The binder covers a surface with two parts on its target, a DUF6894 domain-containing protein from Sphingomonas. One is a helix that mixes hydrophobic and polar side chains, and the other is a neighboring loop rich in aspartate and glutamate.

The target's sequence is: MPRYFFDTDNHTHDGDNEGTDLADDDEARVQAIIFAGDYLRDHPGIVSAGNRFSVSVRDARDTILLTVVVTVEDPREPGE

The binder is a nanobody, which starts as: QVQLQESGGGLVQAGGSLRLSCAASGSISSINSVGWYRQAPGKEREFVAAIITASFTFYRDSVKGRFTISRDNAKNTVYLQMNSLKPEDTAVYYCAARLFEHHRLNSYWGQGTQVTVSS

Backbone model:
Amino acid sequence: MPRYFFDTDNHTHDGDNEGTDLADDDEARVQAIIFAGDYLRDHPGIVSAGNRFSVSVRDARDTILLTVVVTVEDPREPGE
Amino acid sequence: QVQLQESGGGLVQAGGSLRLSCAASGSISSINSVGWYRQAPGKEREFVAAIITASFTFYRDSVKGRFTISRDNAKNTVYLQMNSLKPEDTAVYYCAARLFEHHRLNSYWGQGTQVTVSS
């Protein structure tokens, strides 16, 4: 089974050195979305106005398959 | 330590139906998702379907509308209802649990159940 790596970026890049064996790229994309949701639930303060949090999944050749980006906008302060 | 056991495979005619079960036991308090995967002889294992909650399910395109994944939390069991089966659905079907543990996605696999769809 191919190996995939899930990297988080929350002001300090947190690389995945071990990886996880998943069935294919389609599963890897689904798991990146789920991973980002679980991480955000466990760390709700990670995203504030003007800050962002992201999860990227890459394959063993370091090709990025998906990046999930989470931002929060305050409607009284226009974003970029 | 999560242990998974599949059941419900067998031989069925094309157009028929089967229901697979994946029973979980052990340290199951933090199961993130449960999915079904399949492997035909000489092919790579492929994703079929996954469930997080009753409202969030994902399907491989080729099974959408024919297969339905569901979860019974009281029994710690995930089901795959397979309708309108085709010969190309013939494979060993595996369930897997994915758990978010210590900032990592970990996987636990069942041993598989054979599904054979004849013409």
């Amino acid at each position: 089974m191919p190996r995939y790596f899930f990297d988080t970026d929350n002001h300090t890049h947190d690389g995945d050195n071990e990886g996880t064996d998943l069935a294919d790229d389609d599963e890897a994309r689904v798991q990146a979305i789920i991973f980002a949701g679980d991480y955000l639930r466990d760390h709700p303060g990670i995203v504030s106005a003007g800050n962002r949090f992201s999860v990227s999944v890459r394959d063993a050749r370091d090709t990025i398959l998906l990046t999930v980006v989470v931002t929060v906008e305050d409607p009284r302060e226009p974003g970029e | 330590q999560v242990q998974l056991q599949e059941s419900g495979g067998g031989l069925v005619q094309a157009g028929g139906s089967l229901r697979l079960s994946c029973a979980a036991s052990g340290s199951i308090s933090s199961i993130n998702s449960v999915g079904w995967y399949r492997q035909a002889p000489g092919k790579e294992r492929e994703f079929v379907a996954a469930i997080i909650t009753a409202s969030f399910t994902f399907y491989r395109d080729s099974v959408k509308g024919r297969f339905t994944i569901s979860r019974d939390n009281a029994k710690n069991t995930v089901y795959l209802q397979m309708n309108s089966l085709k010969p190309e659905d013939t494979a060993v079907y595996y369930c897997a649990a994915r758990l978010f543990e210590h900032h990592r996605l970990n996987s636990y696999w069942g041993q598989g159940t054979q599904v054979t769809v004849s013409s």

Every structure and binding effect described here comes from computer modelling, with nothing measured in the lab. Residues are numbered sequentially along each chain, not by an antibody scheme.

At the start, the nanobody meets V30, I34 and F35 of the target helix with F58, I52 and F100, respectively. Its third binding loop, CDR3, forms salt bridges from R98 to the target's E27 and from R104 to the target's E18. Each variant is made from the incumbent, the best design so far, and its mutations are carried forward only if it does better.

The first variant changes S to R at position 107, in CDR3, and the predicted effect is negative. The serine only grazes the target's T20. With arginine, the model cannot place the binder reliably, so the cause is uncertain, though the long side chain may simply lack room.

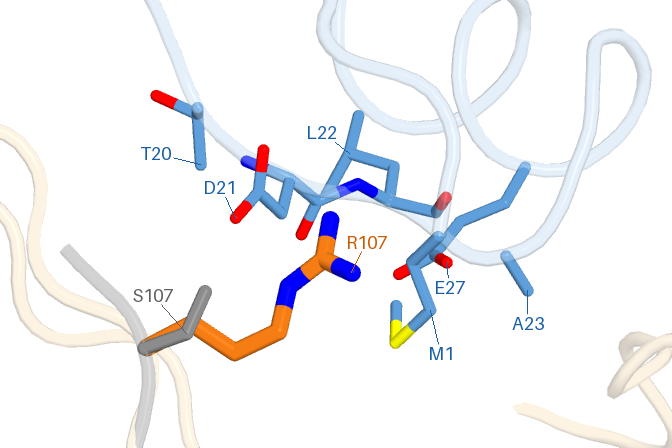
S to R at position 107, overlaid on the earlier pose near target T20, D21 and L22, with the old side chain gray, the new one orange and target residues blue. Each close-up shows one of several predicted models, with close polar atoms joined by dashes; some don't hold up in repeat predictions, and the text doesn't count them.

Pairing F to K at position 58, in CDR2, with R to H at position 98 leaves predicted binding about the same. K58 trades packing on the target's V30 for salt bridges to its D24 and D26. H98 rests on target L22, giving up the bridge to E27 and the contact with Q31. A gain at one site may offset a loss at the other.

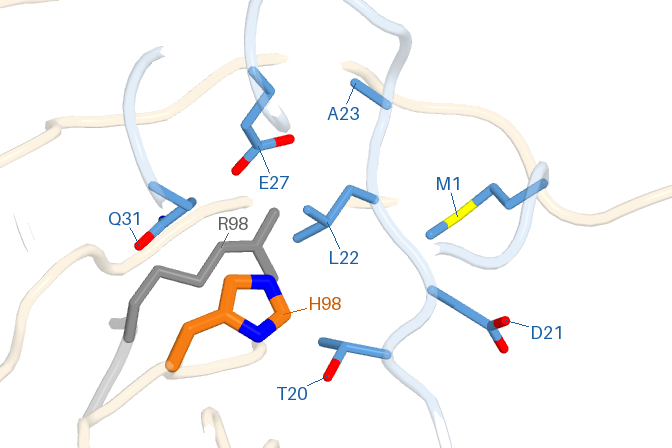
R to H at position 98, with target L22, E27 and Q31.

R to D at position 98 is disfavored by the calculation. No dependable pose emerges, but the chemistry suggests a reason: the mutation replaces the salt-bridge partner of the target's E27 with a negative charge that should repel it.

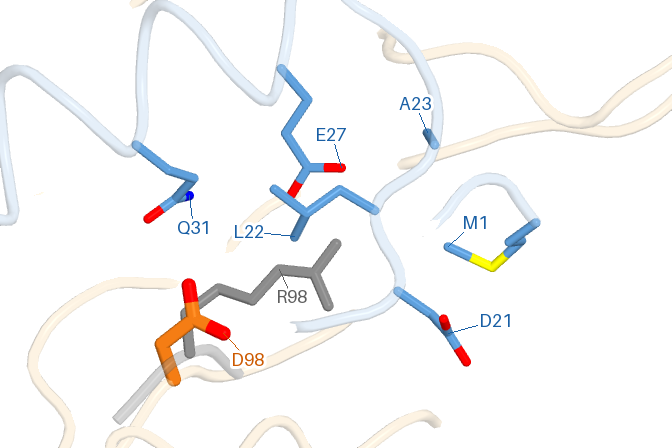
R to D at position 98, overlaid on the earlier pose beside target D21, E27 and Q31.

F to Y at position 100 makes little predicted difference. Tyrosine keeps the ring's contacts with F35 and D38 on the target helix and adds Y39. The extra hydroxyl appears to be tolerated without contributing much.

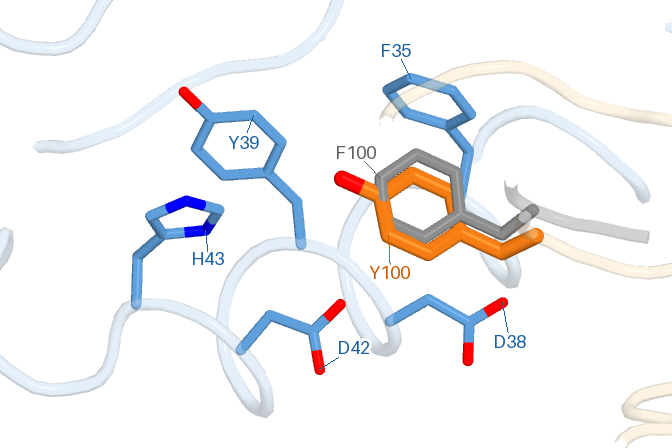
F to Y at position 100, with target F35, D38 and Y39.

The next variant combines I to R at position 52, F to L at 100, H to Q at 103 and L to Q at 105, and is predicted to bind more weakly. In the incumbent, I52 lies against target I34, F100 and H103 meet the helix and its end, and L105 contacts target F6 and Q31. The variant has no trustworthy pose. Making two hydrophobic residues polar is a plausible cost, but no single mutation can be blamed.

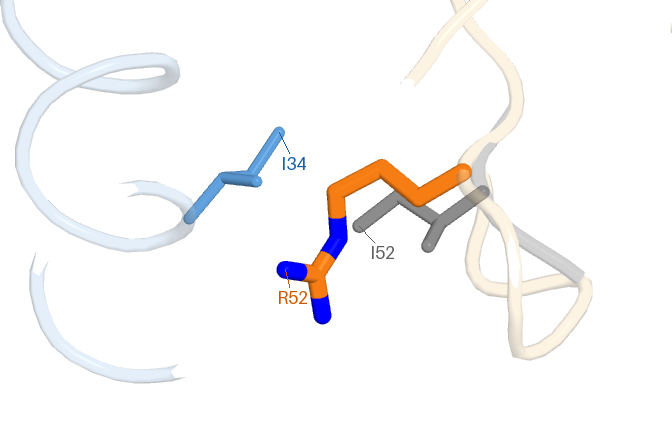
I to R at position 52, overlaid on the earlier pose next to target I34.

The calculation also disfavors S to K at position 33, in CDR1, together with F to M at 58, R to K at 98 and L to I at 105. The original residues gather around the target helix from E27 to I34, and their replacements cannot be positioned with confidence. Three of the swaps look conservative, but keeping charge or hydrophobicity does not guarantee the same reach and shape.

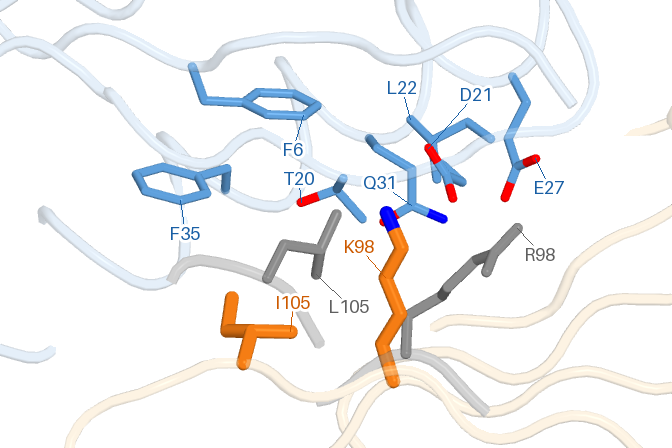
R to K at position 98 and L to I at 105, overlaid on the earlier pose with target F6, E27 and Q31.

With R to H at position 104, predicted binding is essentially unchanged. Arginine's salt bridge to target E18 and hydrogen bond to the G19 backbone give way to hydrogen bonds with D16 and E18, plus packing on E18 and G19. Histidine seems to supply enough polar contact to compensate.

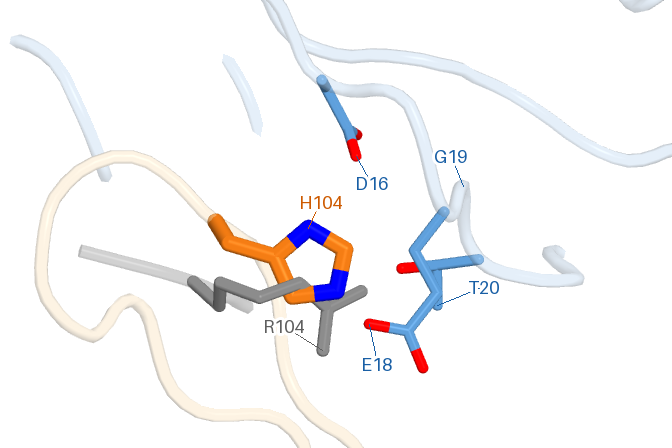
R to H at position 104, with target D16, E18 and G19.

F to R at position 58 has a positive predicted effect. Where phenylalanine leans on the target's V30, arginine forms a salt bridge with D24 and lies along D26 and E27. A long, positive side chain plausibly suits this cluster of acids. The binder's N32 also gains a hydrogen bond to target Q31, and this variant becomes the incumbent.

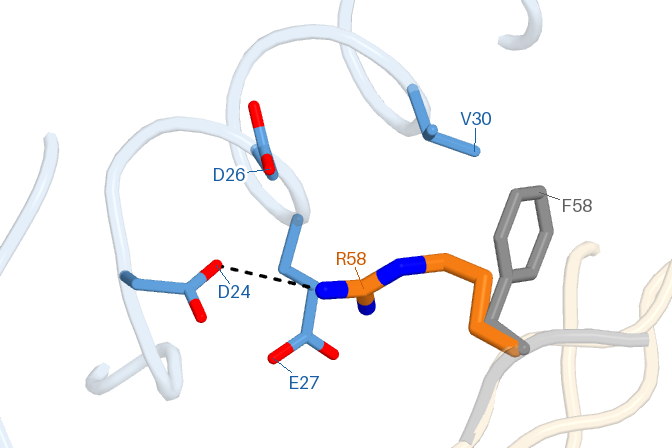
F to R at position 58, with the old binder overlaid on the new pose near target D24, D26, E27 and V30.

F to L at position 100 is neutral in the calculation. In the new incumbent, phenylalanine contacts only the target's F35, whereas leucine also reaches D38 and Y39. The bond from binder N32 to target Q31 disappears, and the wider packing brings no net gain.

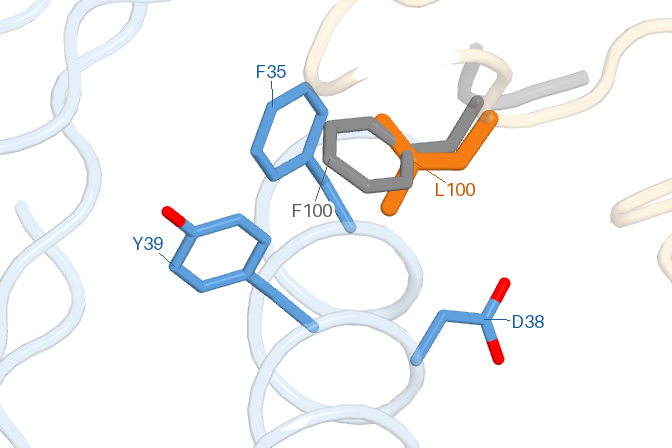
F to L at position 100, with target F35, D38 and Y39.

R to H at position 98, now on its own, is predicted to weaken binding. Histidine preserves the packing on target L22 and Q31 but loses the salt bridge to E27 and a hydrogen bond to the D21 backbone. Those polar links probably account for part of arginine's value here.

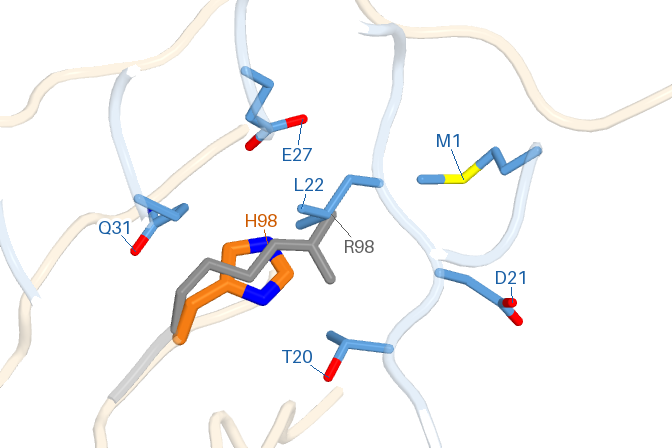
R to H at position 98, with target D21, L22, E27 and Q31.

Combining I to E at position 52, F to K at 56, R to I at 98 and H to D at 103 leaves the prediction about level. The two CDR2 residues largely let go of target V30 and I34, while I98 keeps the packing on L22 and Q31 without arginine's polar links. D103 hydrogen-bonds to target H43 but sits near the like-charged D42. New contacts elsewhere, including a bond from binder N32 to target D38, may balance the losses.

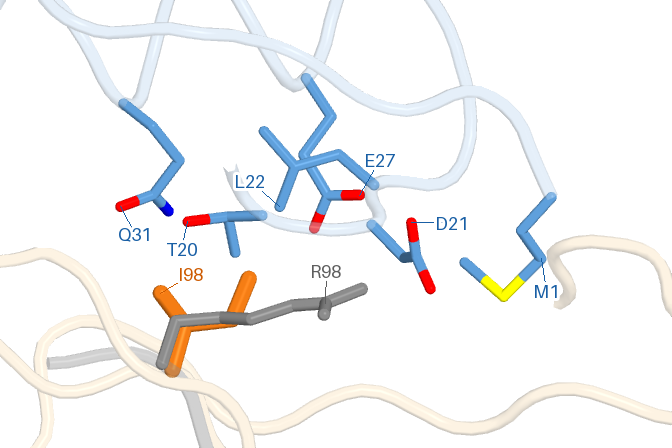
R to I at position 98, with target L22, E27 and Q31.

For N to S at position 32, S to T at 33, R to T at 58 and R to H at 98, the joint predicted effect is negative. Both CDR1 hydrogen bonds to target Q31 vanish, as do the salt bridges to D24 and E27. New hydrogen bonds, including S32 to target D38 and H98 to target E27, apparently fall short of replacing them.

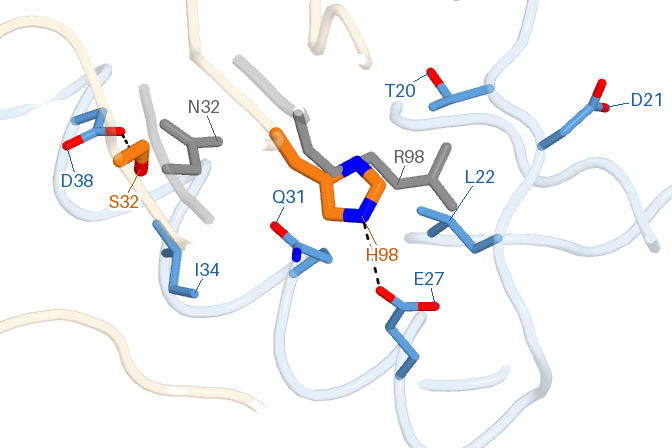
R to H at position 98 and N to S at 32, with target E27, Q31 and D38.

N to K at position 106 yields a variant predicted to bind more tightly. The asparagine has no lasting contact with the target, while lysine reaches its E18 to form a salt bridge. Nearby, binder R104 gains a bridge to target D14. The acidic loop seems to welcome more positive charge, and K106 joins R58 in the incumbent.

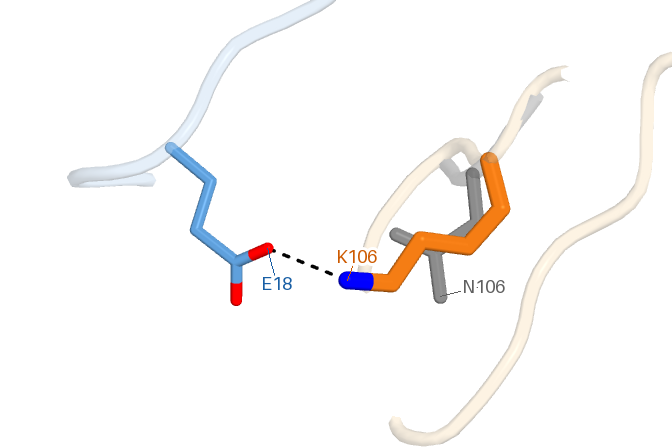
N to K at position 106, with target E18.

A variant carrying S to T at position 33, R to K at 98, R to Y at 104 and S to M at 107 is strongly disfavored by the calculation. In the incumbent, R104 bridges the target's D14, D16 and E18, which tyrosine cannot do. The other three positions also make hydrogen bonds to the target, however, and with no reliable new pose their shares of the loss are unknown.

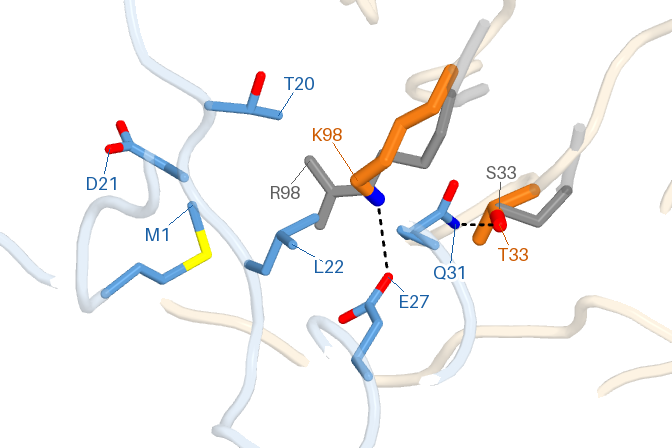
R to K at position 98 and S to T at 33, with target D21, E27 and Q31.

R to Y at position 98 with F to L at 100 is favored by the calculation. Y98 gives up the salt bridge to target E27 but packs against T20 and L22 and keeps the bond to the D21 backbone. L100 spreads across target F35, D38 and Y39, while binder N32 switches its hydrogen bond from Q31 to D38. Leucine alone is neutral in an earlier background, which suggests the gain comes from tyrosine or from the combination. Both mutations are carried forward.

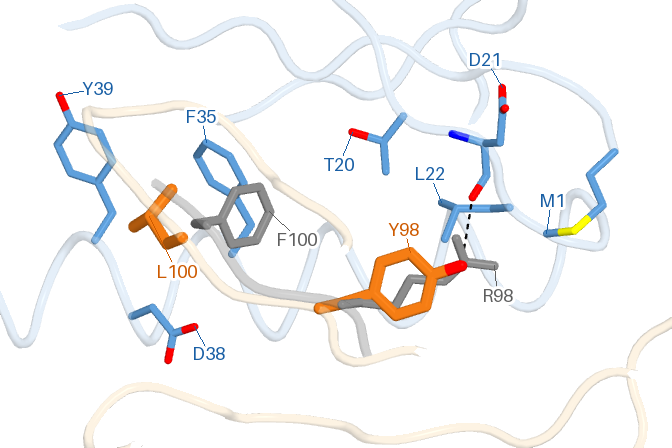
R to Y at position 98 and F to L at 100, with target T20, L22, F35 and Y39.

Changing N to R at position 32, S to T at 33, Y to N at 98 and R to D at 104 has a large negative predicted effect. The model finds no convincing arrangement for the complex. Aspartate at 104 would face the target's D14, D16 and E18, so repulsion is a likely contributor, though losing the Y98 ring or disturbing CDR1 could matter too.

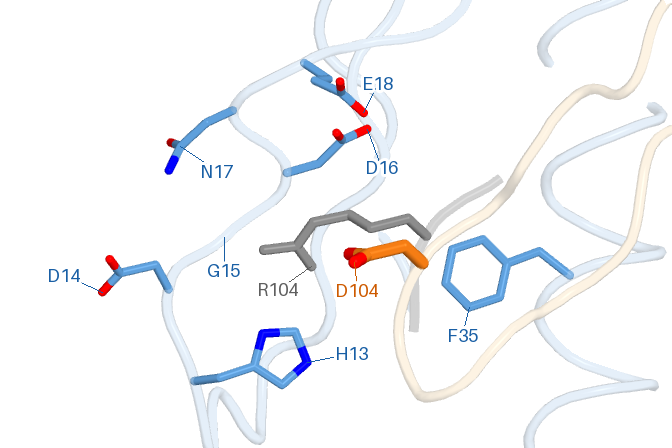
R to D at position 104, with target D14, D16 and E18.

With N to S at position 32, I to T at 52, H to G at 102 and S to A at 107, the binder is predicted to bind more tightly. S32 keeps the hydrogen bond to target D38, while T52 only brushes I34, G102 skims Y39 and H43, and A107 stays at the fringe of T20. Binder H103 moves its hydrogen bond from target H43 to D14, and Y98 loses its bond to target D21. These contacts do not clearly explain the gain, although smaller side chains may let the loops settle more easily. All four mutations are kept.

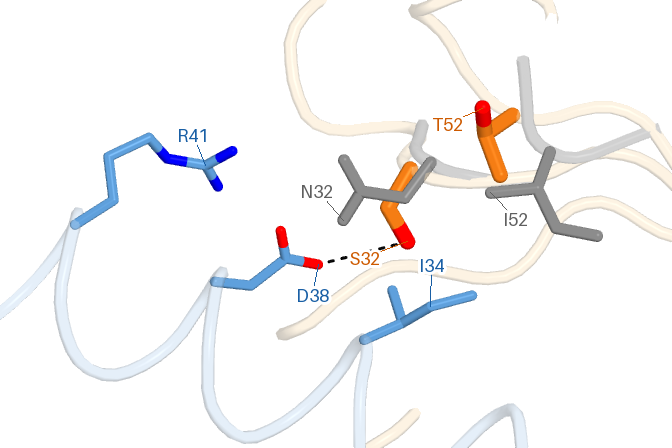
N to S at position 32 and I to T at 52, with target I34, D38 and R41.

This last incumbent is the best design overall, with a confidently modelled interface and far better predicted binding than the start. It carries S32, T52, R58, Y98, L100, G102, K106 and A107.

Its sequence is: QVQLQESGGGLVQAGGSLRLSCAASGSISSISSVGWYRQAPGKEREFVAAITTASFTRYRDSVKGRFTISRDNAKNTVYLQMNSLKPEDTAVYYCAAYLLEGHRLKAYWGQGTQVTVSS

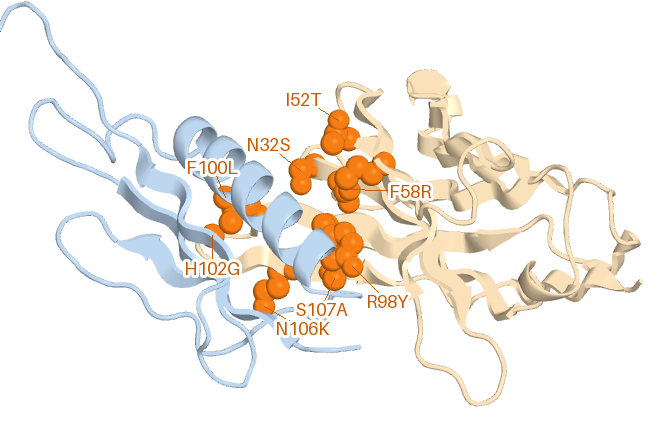
The whole final complex, with the target pale blue, the binder pale orange and side chains that differ from the start as orange spheres.

Against this target, the predictions favor positive charge facing the acidic loop. Binder R104 bridges target D14, D16 and E18, and K106 adds another link to E18, although histidine is tolerated at 104 in the starting design. Arginine is also preferred to phenylalanine at 58, but in the final model it only packs on target V30, so its salt bridges may not be the whole reason.

Between the loop and the helix, the favored design relies on packing: binder Y98 on target T20, L22 and Q31, and L105 on F6, T20, Q31 and F35. Position 100 accepts leucine or an aromatic ring against target F35. Small polar residues at 32 and 33 hydrogen-bond to the helix at D38 and Q31, and framework Y37 does the same at E27.

The calculations argue against aspartate or a lone histidine swap at 98, and against arginine at 107. Less directly, since the evidence comes from combined mutations, they also warn against replacing L105 or putting tyrosine or an acid at 104, opposite the target's acidic loop.